Designing a minibinder against a bacterial S23 ribosomal protein

The target, S23 ribosomal protein or one domain of it: MYKALRELRDFGFRDQITRSGLSIPSNIAEGMSRFSNKDKRHFLVIARGSCAELRTQVYIGIEIGYINEQQGRHWLQETRDISAMLHGLITTLNDEQNAAS

The 79-residue starting binder: MSKKKKESEAERRRREAEDAEYLRDLDDAIDAAESFRDELDPDDPGDRELRDQLKRLIRALRRLKRRAEEEVRRRRAAA

Modelled complex:
């Protein structure tokens, strides 16, 4: 019984992490392909939100034993690095837009 | 092609498709970021800052891609 319940929880949790993980590169690609800085920022903000969501899900997964701790620490490091770089890009795109107008 | 009992056949195919989509999306993100970087003027101070940030993002995306590829291989080996 516990195994069946764990598998159901694992599937739902895995699905949430998968959606968050897929959203990061897809929104970066979408944003970088847009013409306007406003559209670029829009998709980069979505990607940054997905980074924060994934970070939370990975942290919780480590705490409850669904994610291997060392593997989870790698995901936390990568998403934190990408989130910081997205923040810098969003900020610079705002400054460039303001300067150009 | 995972052959162990950890996943059903349908679950394995879905995971493998999601893995492939993730790696493809990482490639697309890298390519798009490189294209945007190349549109910017390295002699303009604002563009130069953005180019530097894009170079760092591209490196981070390439590291993430490499790690994702290792993770896919590890999951196949464990399955």
């Amino acid at each position: 019984m516990y195994k069946a319940l764990r598998e159901l929880r694992d599937f739902g949790f895995r699905d949430q992490i998968t959606r968050s993980g897929l959203s990061i590169p897809s929104n970066i690609a979408e944003g970088m392909s847009r013409f306007s800085n406003k559209d670029k920022r829009h998709f980069l903000v979505i990607a940054r939100g997905s980074c924060a969501e994934l970070r939370t899900q990975v942290y919780i997964g480590i705490e409850i034993g669904y994610i291997n701790e060392q593997q989870g620490r790698h995901w936390l490091q990568e998403t934190r690095d990408i989130s910081a770089m997205l923040h810098g890009l969003i900020t610079t795109l705002n400054d460039e837009q303001n300067a150009a107008s | 092609m995972s052959k162990k009992k950890k996943e059903s056949e349908a679950e394995r195919r879905r995971r493998e498709a999601e893995d492939a989509e993730y790696l493809r999306d990482l490639d697309d993100a890298i390519d798009a970021a490189e294209s945007f970087r190349d549109e910017l003027d390295p002699d303009d101070p604002g563009d130069r800052e953005l180019r530097d940030q894009l170079k760092r993002l591209i490196r981070a995306l390439r590291r993430l891609k490499r790690r994702a590829e290792e993770e896919v291989r590890r999951r196949r080996a464990a399955a």

The site lies along the target's helices. The binder's first helix follows target L22, P25, A29 and M32, while its second runs past target E78, I82, M85, L89 and L93. All structures and binding changes here come from a computational model assessing predicted interfaces, and none is measured. Each variant is made from the best design so far, called the template.

1. Problem: Binder L50 rests against target T92 and L93. What does the swap L50W do? Solution: Predicted affinity falls, and the template stays. The variant cannot be placed reliably on the target, but tryptophan's rigid rings probably need more room than leucine does.

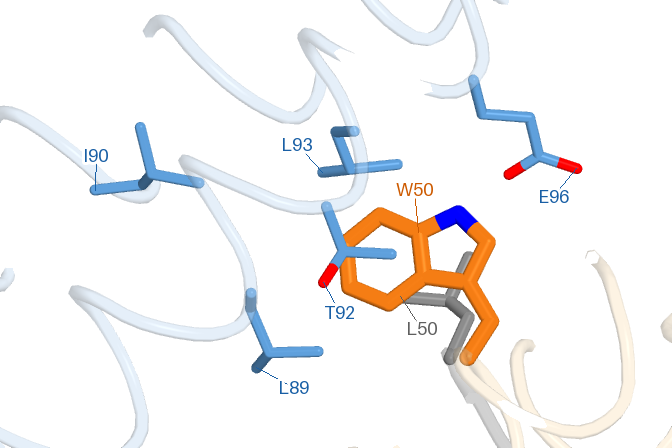
L50W overlaid on the template's pose, with the old side chain in gray, the new one in orange, and target L89, I90, T92, L93 and E96 in blue. Here and below, any dashes link polar atoms that lie close in one sampled model; the text goes by what most predictions agree on, which may be fewer bonds.

2. Problem: Binder F36, in the first helix, lies against target M32 and K40. How does F36Q fare? Solution: It is predicted to destabilize the complex and is dropped. Its contacts are uncertain, though a polar amide is likely a poor substitute for a ring that covers methionine and the hydrocarbon stem of lysine.

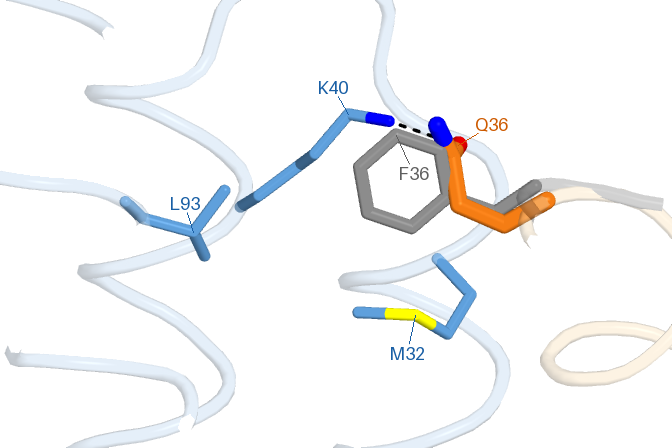
F36Q with target M32, K40 and L93.

3. Problem: Binder L57, in the second helix, meets target M85. What follows from L57D? Solution: Predicted affinity falls sharply, so leucine stays. No dependable binding geometry emerges. Aspartate would probably have to shed its water in a nonpolar patch, with no partner to offset its charge.

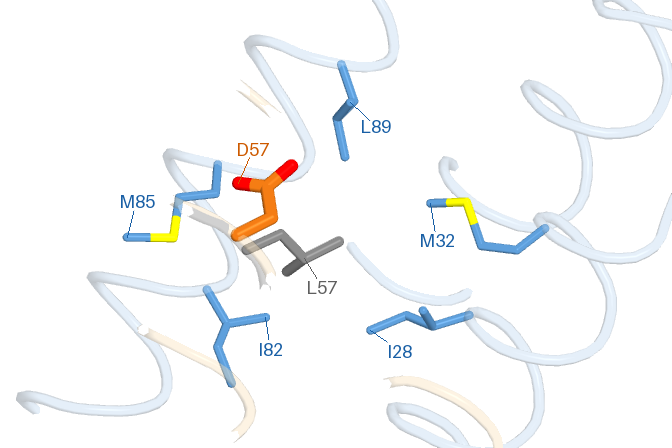
L57D overlaid on the template's pose, among target I28, M32, I82, M85 and L89.

4. Problem: Binder E18 leans on target T18. What is the effect of E18S? Solution: Predicted affinity is about the same, and the template is retained. Serine only grazes target T18 and L22, which suggests that the longer glutamate's contact contributes little.

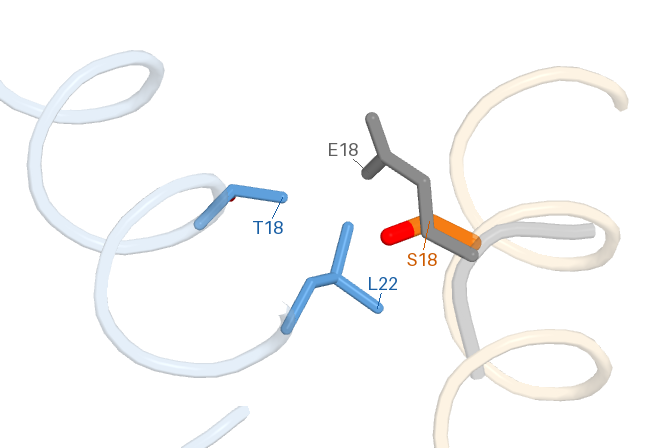
E18S with target T18 and L22.

5. Problem: Binder A29 sits among target P25, I28 and A29. What happens with A29D? Solution: The swap is expected to reduce affinity and is set aside. The model leaves the new arrangement unresolved, but these nonpolar neighbors seem to offer a carboxylate little space and no compensating charge.

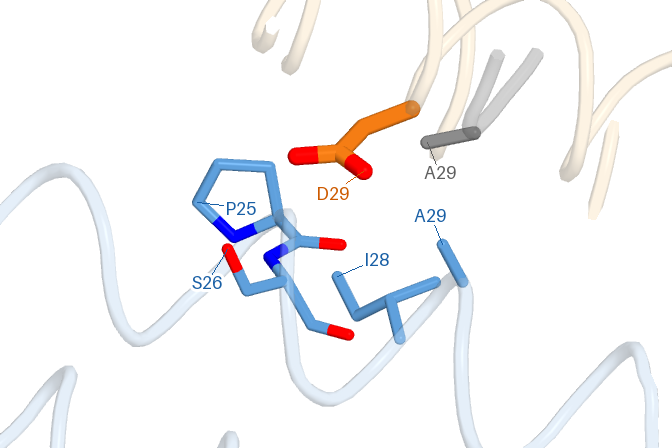
Binder A29D with target P25, S26, I28 and A29.

6. Problem: Binder R14 just brushes target F11, and binder L57 contacts target M85. How do R14K and L57W fare together? Solution: The pair is far inferior by the score, and neither is kept. There is no trustworthy pose to inspect. Crowding by tryptophan is a likelier cause than the conservative change to lysine, although this variant cannot separate them.

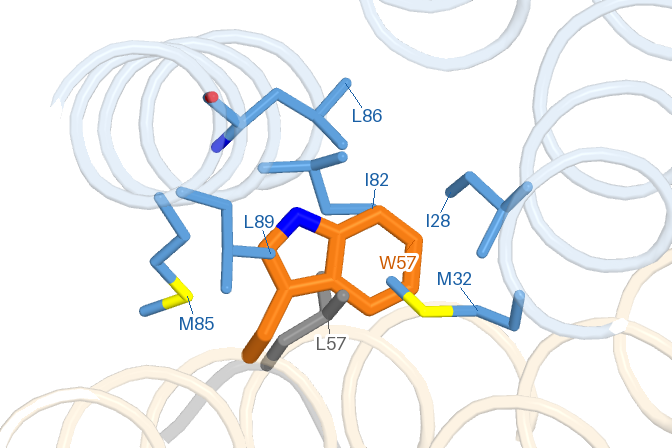
L57W overlaid on the template's pose, near target I28, M32, I82, M85 and L89.

7. Problem: Binder D38, in the first helix, has no lasting contact with the target. What does D38G do? Solution: It is predicted to stabilize the complex, and this variant becomes the template. Glycine makes no lasting contact either, and binder Q53 loses its packing against target G88, so the contacts do not explain the gain. A change in backbone freedom or overall charge might contribute.

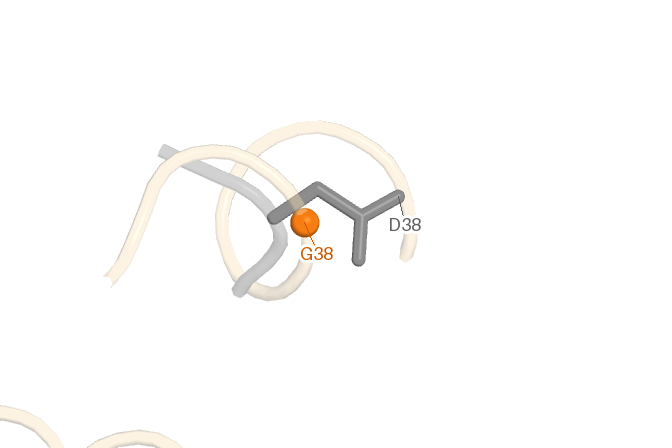
D38G, with no target residue near enough to draw.

8. Problem: Binder A33 skims target M32, while binder A60 sits against target M85. What comes of A33I plus A60I? Solution: Predicted affinity falls steeply, so both alanines stay. The binding geometry is uncertain. Branched isoleucines could hold the helices away from the target, but either swap, or both, may be responsible.

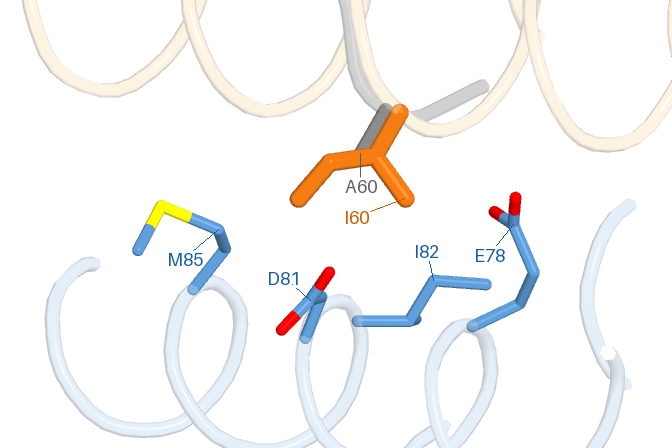
A60I with target E78, D81, I82 and M85.

9. Problem: Binder F36 covers target M32 and K40, and binder E71 hydrogen-bonds to target Q71. What about F36R with E71P? Solution: The combination is predicted to destabilize the complex greatly and is discarded. No reliable pose is found. Arginine may be repelled by target K40, while proline, lacking a backbone amide hydrogen, may disrupt the second helix.

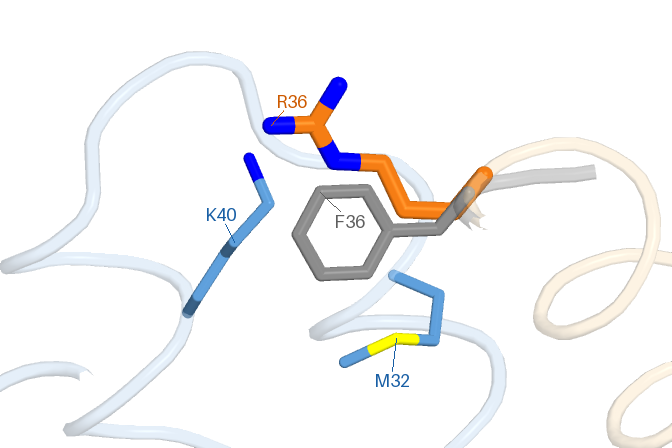
F36R with target M32 and K40.

10. Problem: Binder E21 touches target L22, and binder F36 meets target M32 and K40. How does E21P with F36M compare? Solution: It is far inferior by the score, leaving the template unchanged. Its contacts cannot be assigned with confidence. Proline could distort the first helix and methionine could fit less well than the flat ring, so whether methionine alone is tolerated remains open.

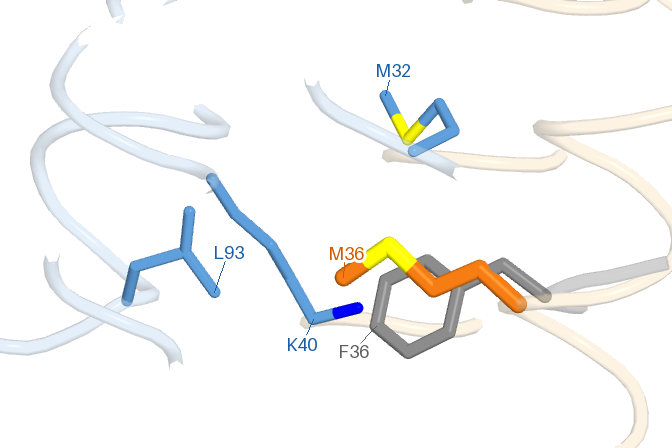
F36M with target M32, K40 and L93.

11. Problem: Binder R15 lies against target R14, bringing positive charges close together. What does R15Q change? Solution: Predicted affinity holds roughly steady, and the swap is not adopted. Neutral glutamine makes only glancing contact with target R14. Relief from repulsion may cancel the lost packing, or both may simply matter little.

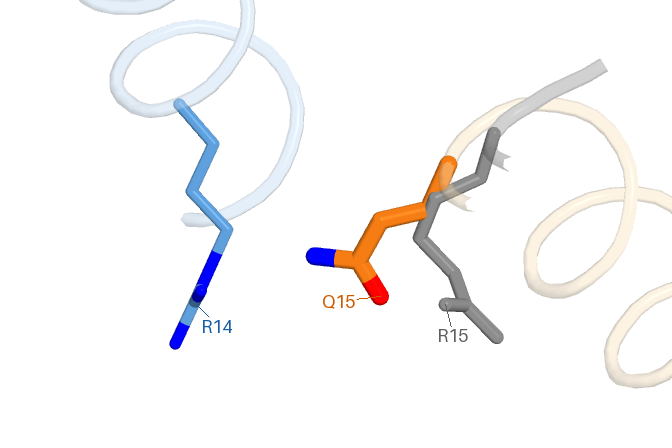
R15Q with target R14.

12. Problem: Binder Y22 spans target G21, L22 and P25, while binder R67 contacts target H74 and forms a salt bridge with target E78. What results from Y22L and R67Q? Solution: The variant is about level by the score, so the template stands. The leucine reaches only target L22. Binder Q67 lies against target H74 and W75 and hydrogen-bonds to the backbone of target Q71. Nearby, binder R63 gains a salt bridge to target E78, and binder L64 and E71 engage target W75. These additions plausibly offset the losses.

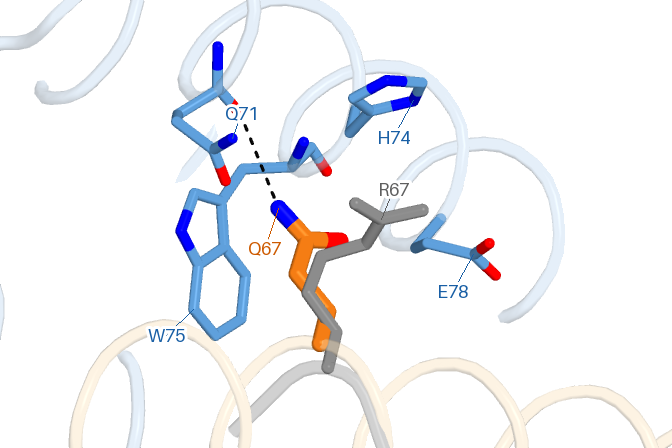
R67Q with target Q71, H74, W75 and E78.

13. Problem: Binder A32 contacts target A29 and M32. How does A32M turn out? Solution: It is expected to reduce affinity severely, and alanine is retained. The model settles on no convincing pose. Methionine is nonpolar like these neighbors, so size is the probable trouble: the helices seem to approach too closely for a long side chain.

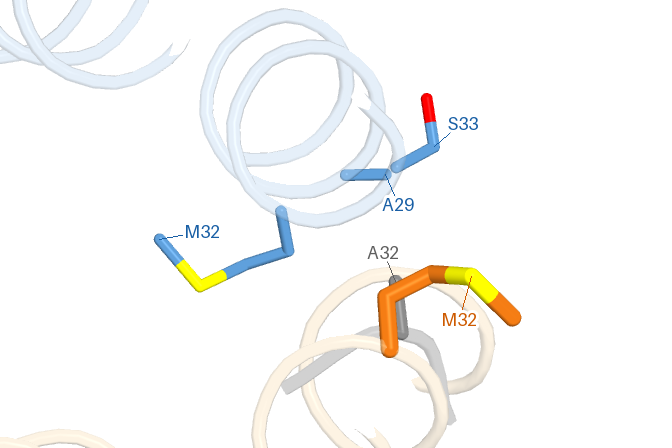
A32M with target A29, M32 and S33.

14. Problem: Binder D25 rests on target P25, and binder A33 lightly touches target M32. What do D25L and A33E do together? Solution: Predicted affinity falls a long way, and neither swap is carried forward. The new contacts are unclear. Leucine may be too bulky beside the proline, or glutamate may bring unwanted size and charge toward the methionine.

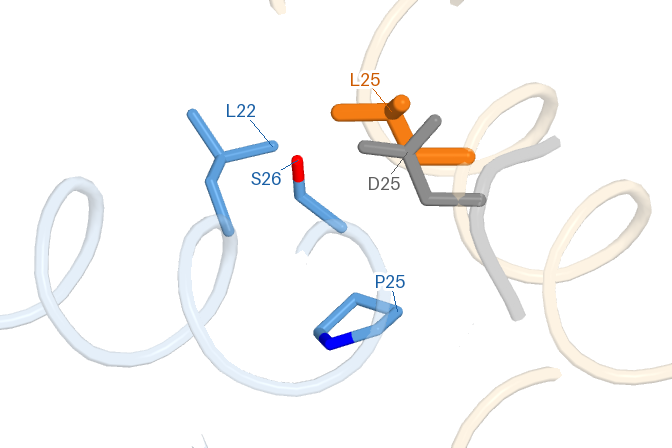
D25L with target L22, P25 and S26.

15. Problem: Binder R56 lies along target M85, and binder R74 hardly reaches target Q71. What is the result of R56S with R74A? Solution: Predicted affinity rises greatly, making this the new template. Serine still contacts target M85, alanine has no persistent partner, and binder R67 loses its packing against target E78. These contacts do not account for the gain. Removing long, positive side chains might ease crowding or repulsion along an arginine-rich helix, but neither swap can be credited alone.

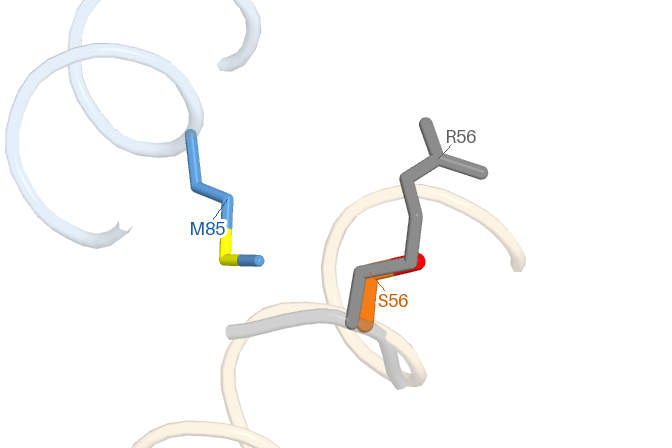
R56S with target M85.

16. Problem: Binder D25 still sits against target P25. What happens with D25A? Solution: The swap is expected to enhance affinity and joins the template. Alanine keeps the proline contact. Binder L57 gains target I28 while losing target L89, and binder Y22 loses target L22. A methyl group probably suits proline's nonpolar ring better than a carboxylate does. The earlier leucine here may have been too large, or may have been undermined by A33E.

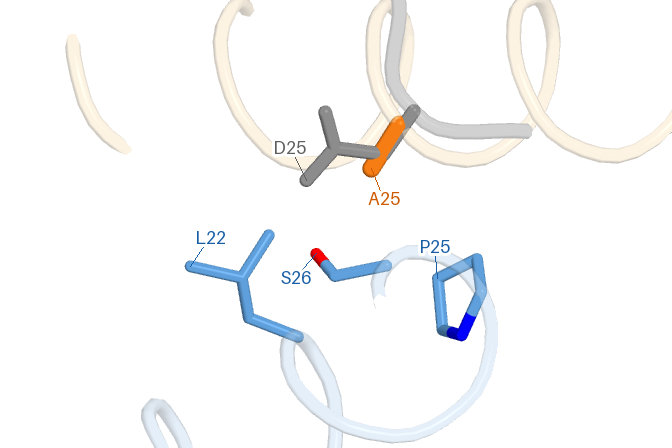
D25A with target L22, P25 and S26.

The best design carries D25A, D38G, R56S and R74A. It is far superior to the start by the score, and its interface is predicted with confidence.

Its sequence: MSKKKKESEAERRRREAEDAEYLRALDDAIDAAESFRGELDPDDPGDRELRDQLKSLIRALRRLKRRAEEEVRARRAAA

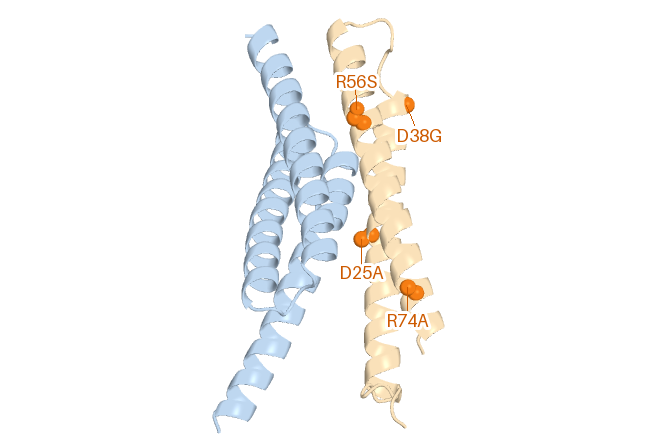
The final complex, with the target in pale blue, the binder in pale orange and the side chains that differ from the start as orange spheres.

What does this target want from a binder? The predictions favor a closely fitted, nonpolar face. On the first helix, that means alanines at binder positions 25, 29 and 32, facing target P25, I28, A29 and M32, followed by phenylalanine at 36 against target M32 and K40. On the second, it means leucine at 50 against target T92 and L93, and at 57 against target I28 and M85.

Binder L54, L61 and L64 extend this modelled surface, though none is varied here. Polar contacts border it: binder Q53 hydrogen-bonds to target T92 and the backbone of target G88, binder R63 pairs with target E78 and D81, and binder R67 pairs with target E78. The predictions also favor glycine at binder position 38, and serine at 56 together with alanine at 74, for reasons the contacts leave unclear. The swaps at 15 and 18, and the pair at 22 and 67, make little difference.

The clearest things to avoid, by these predictions, are an acidic side chain at binder position 29 or 57, extra bulk at 32 or 50, and a polar replacement for the ring at 36. Prolines within the helices and larger residues at 33, 57 or 60 also look risky, though that evidence comes only from paired swaps.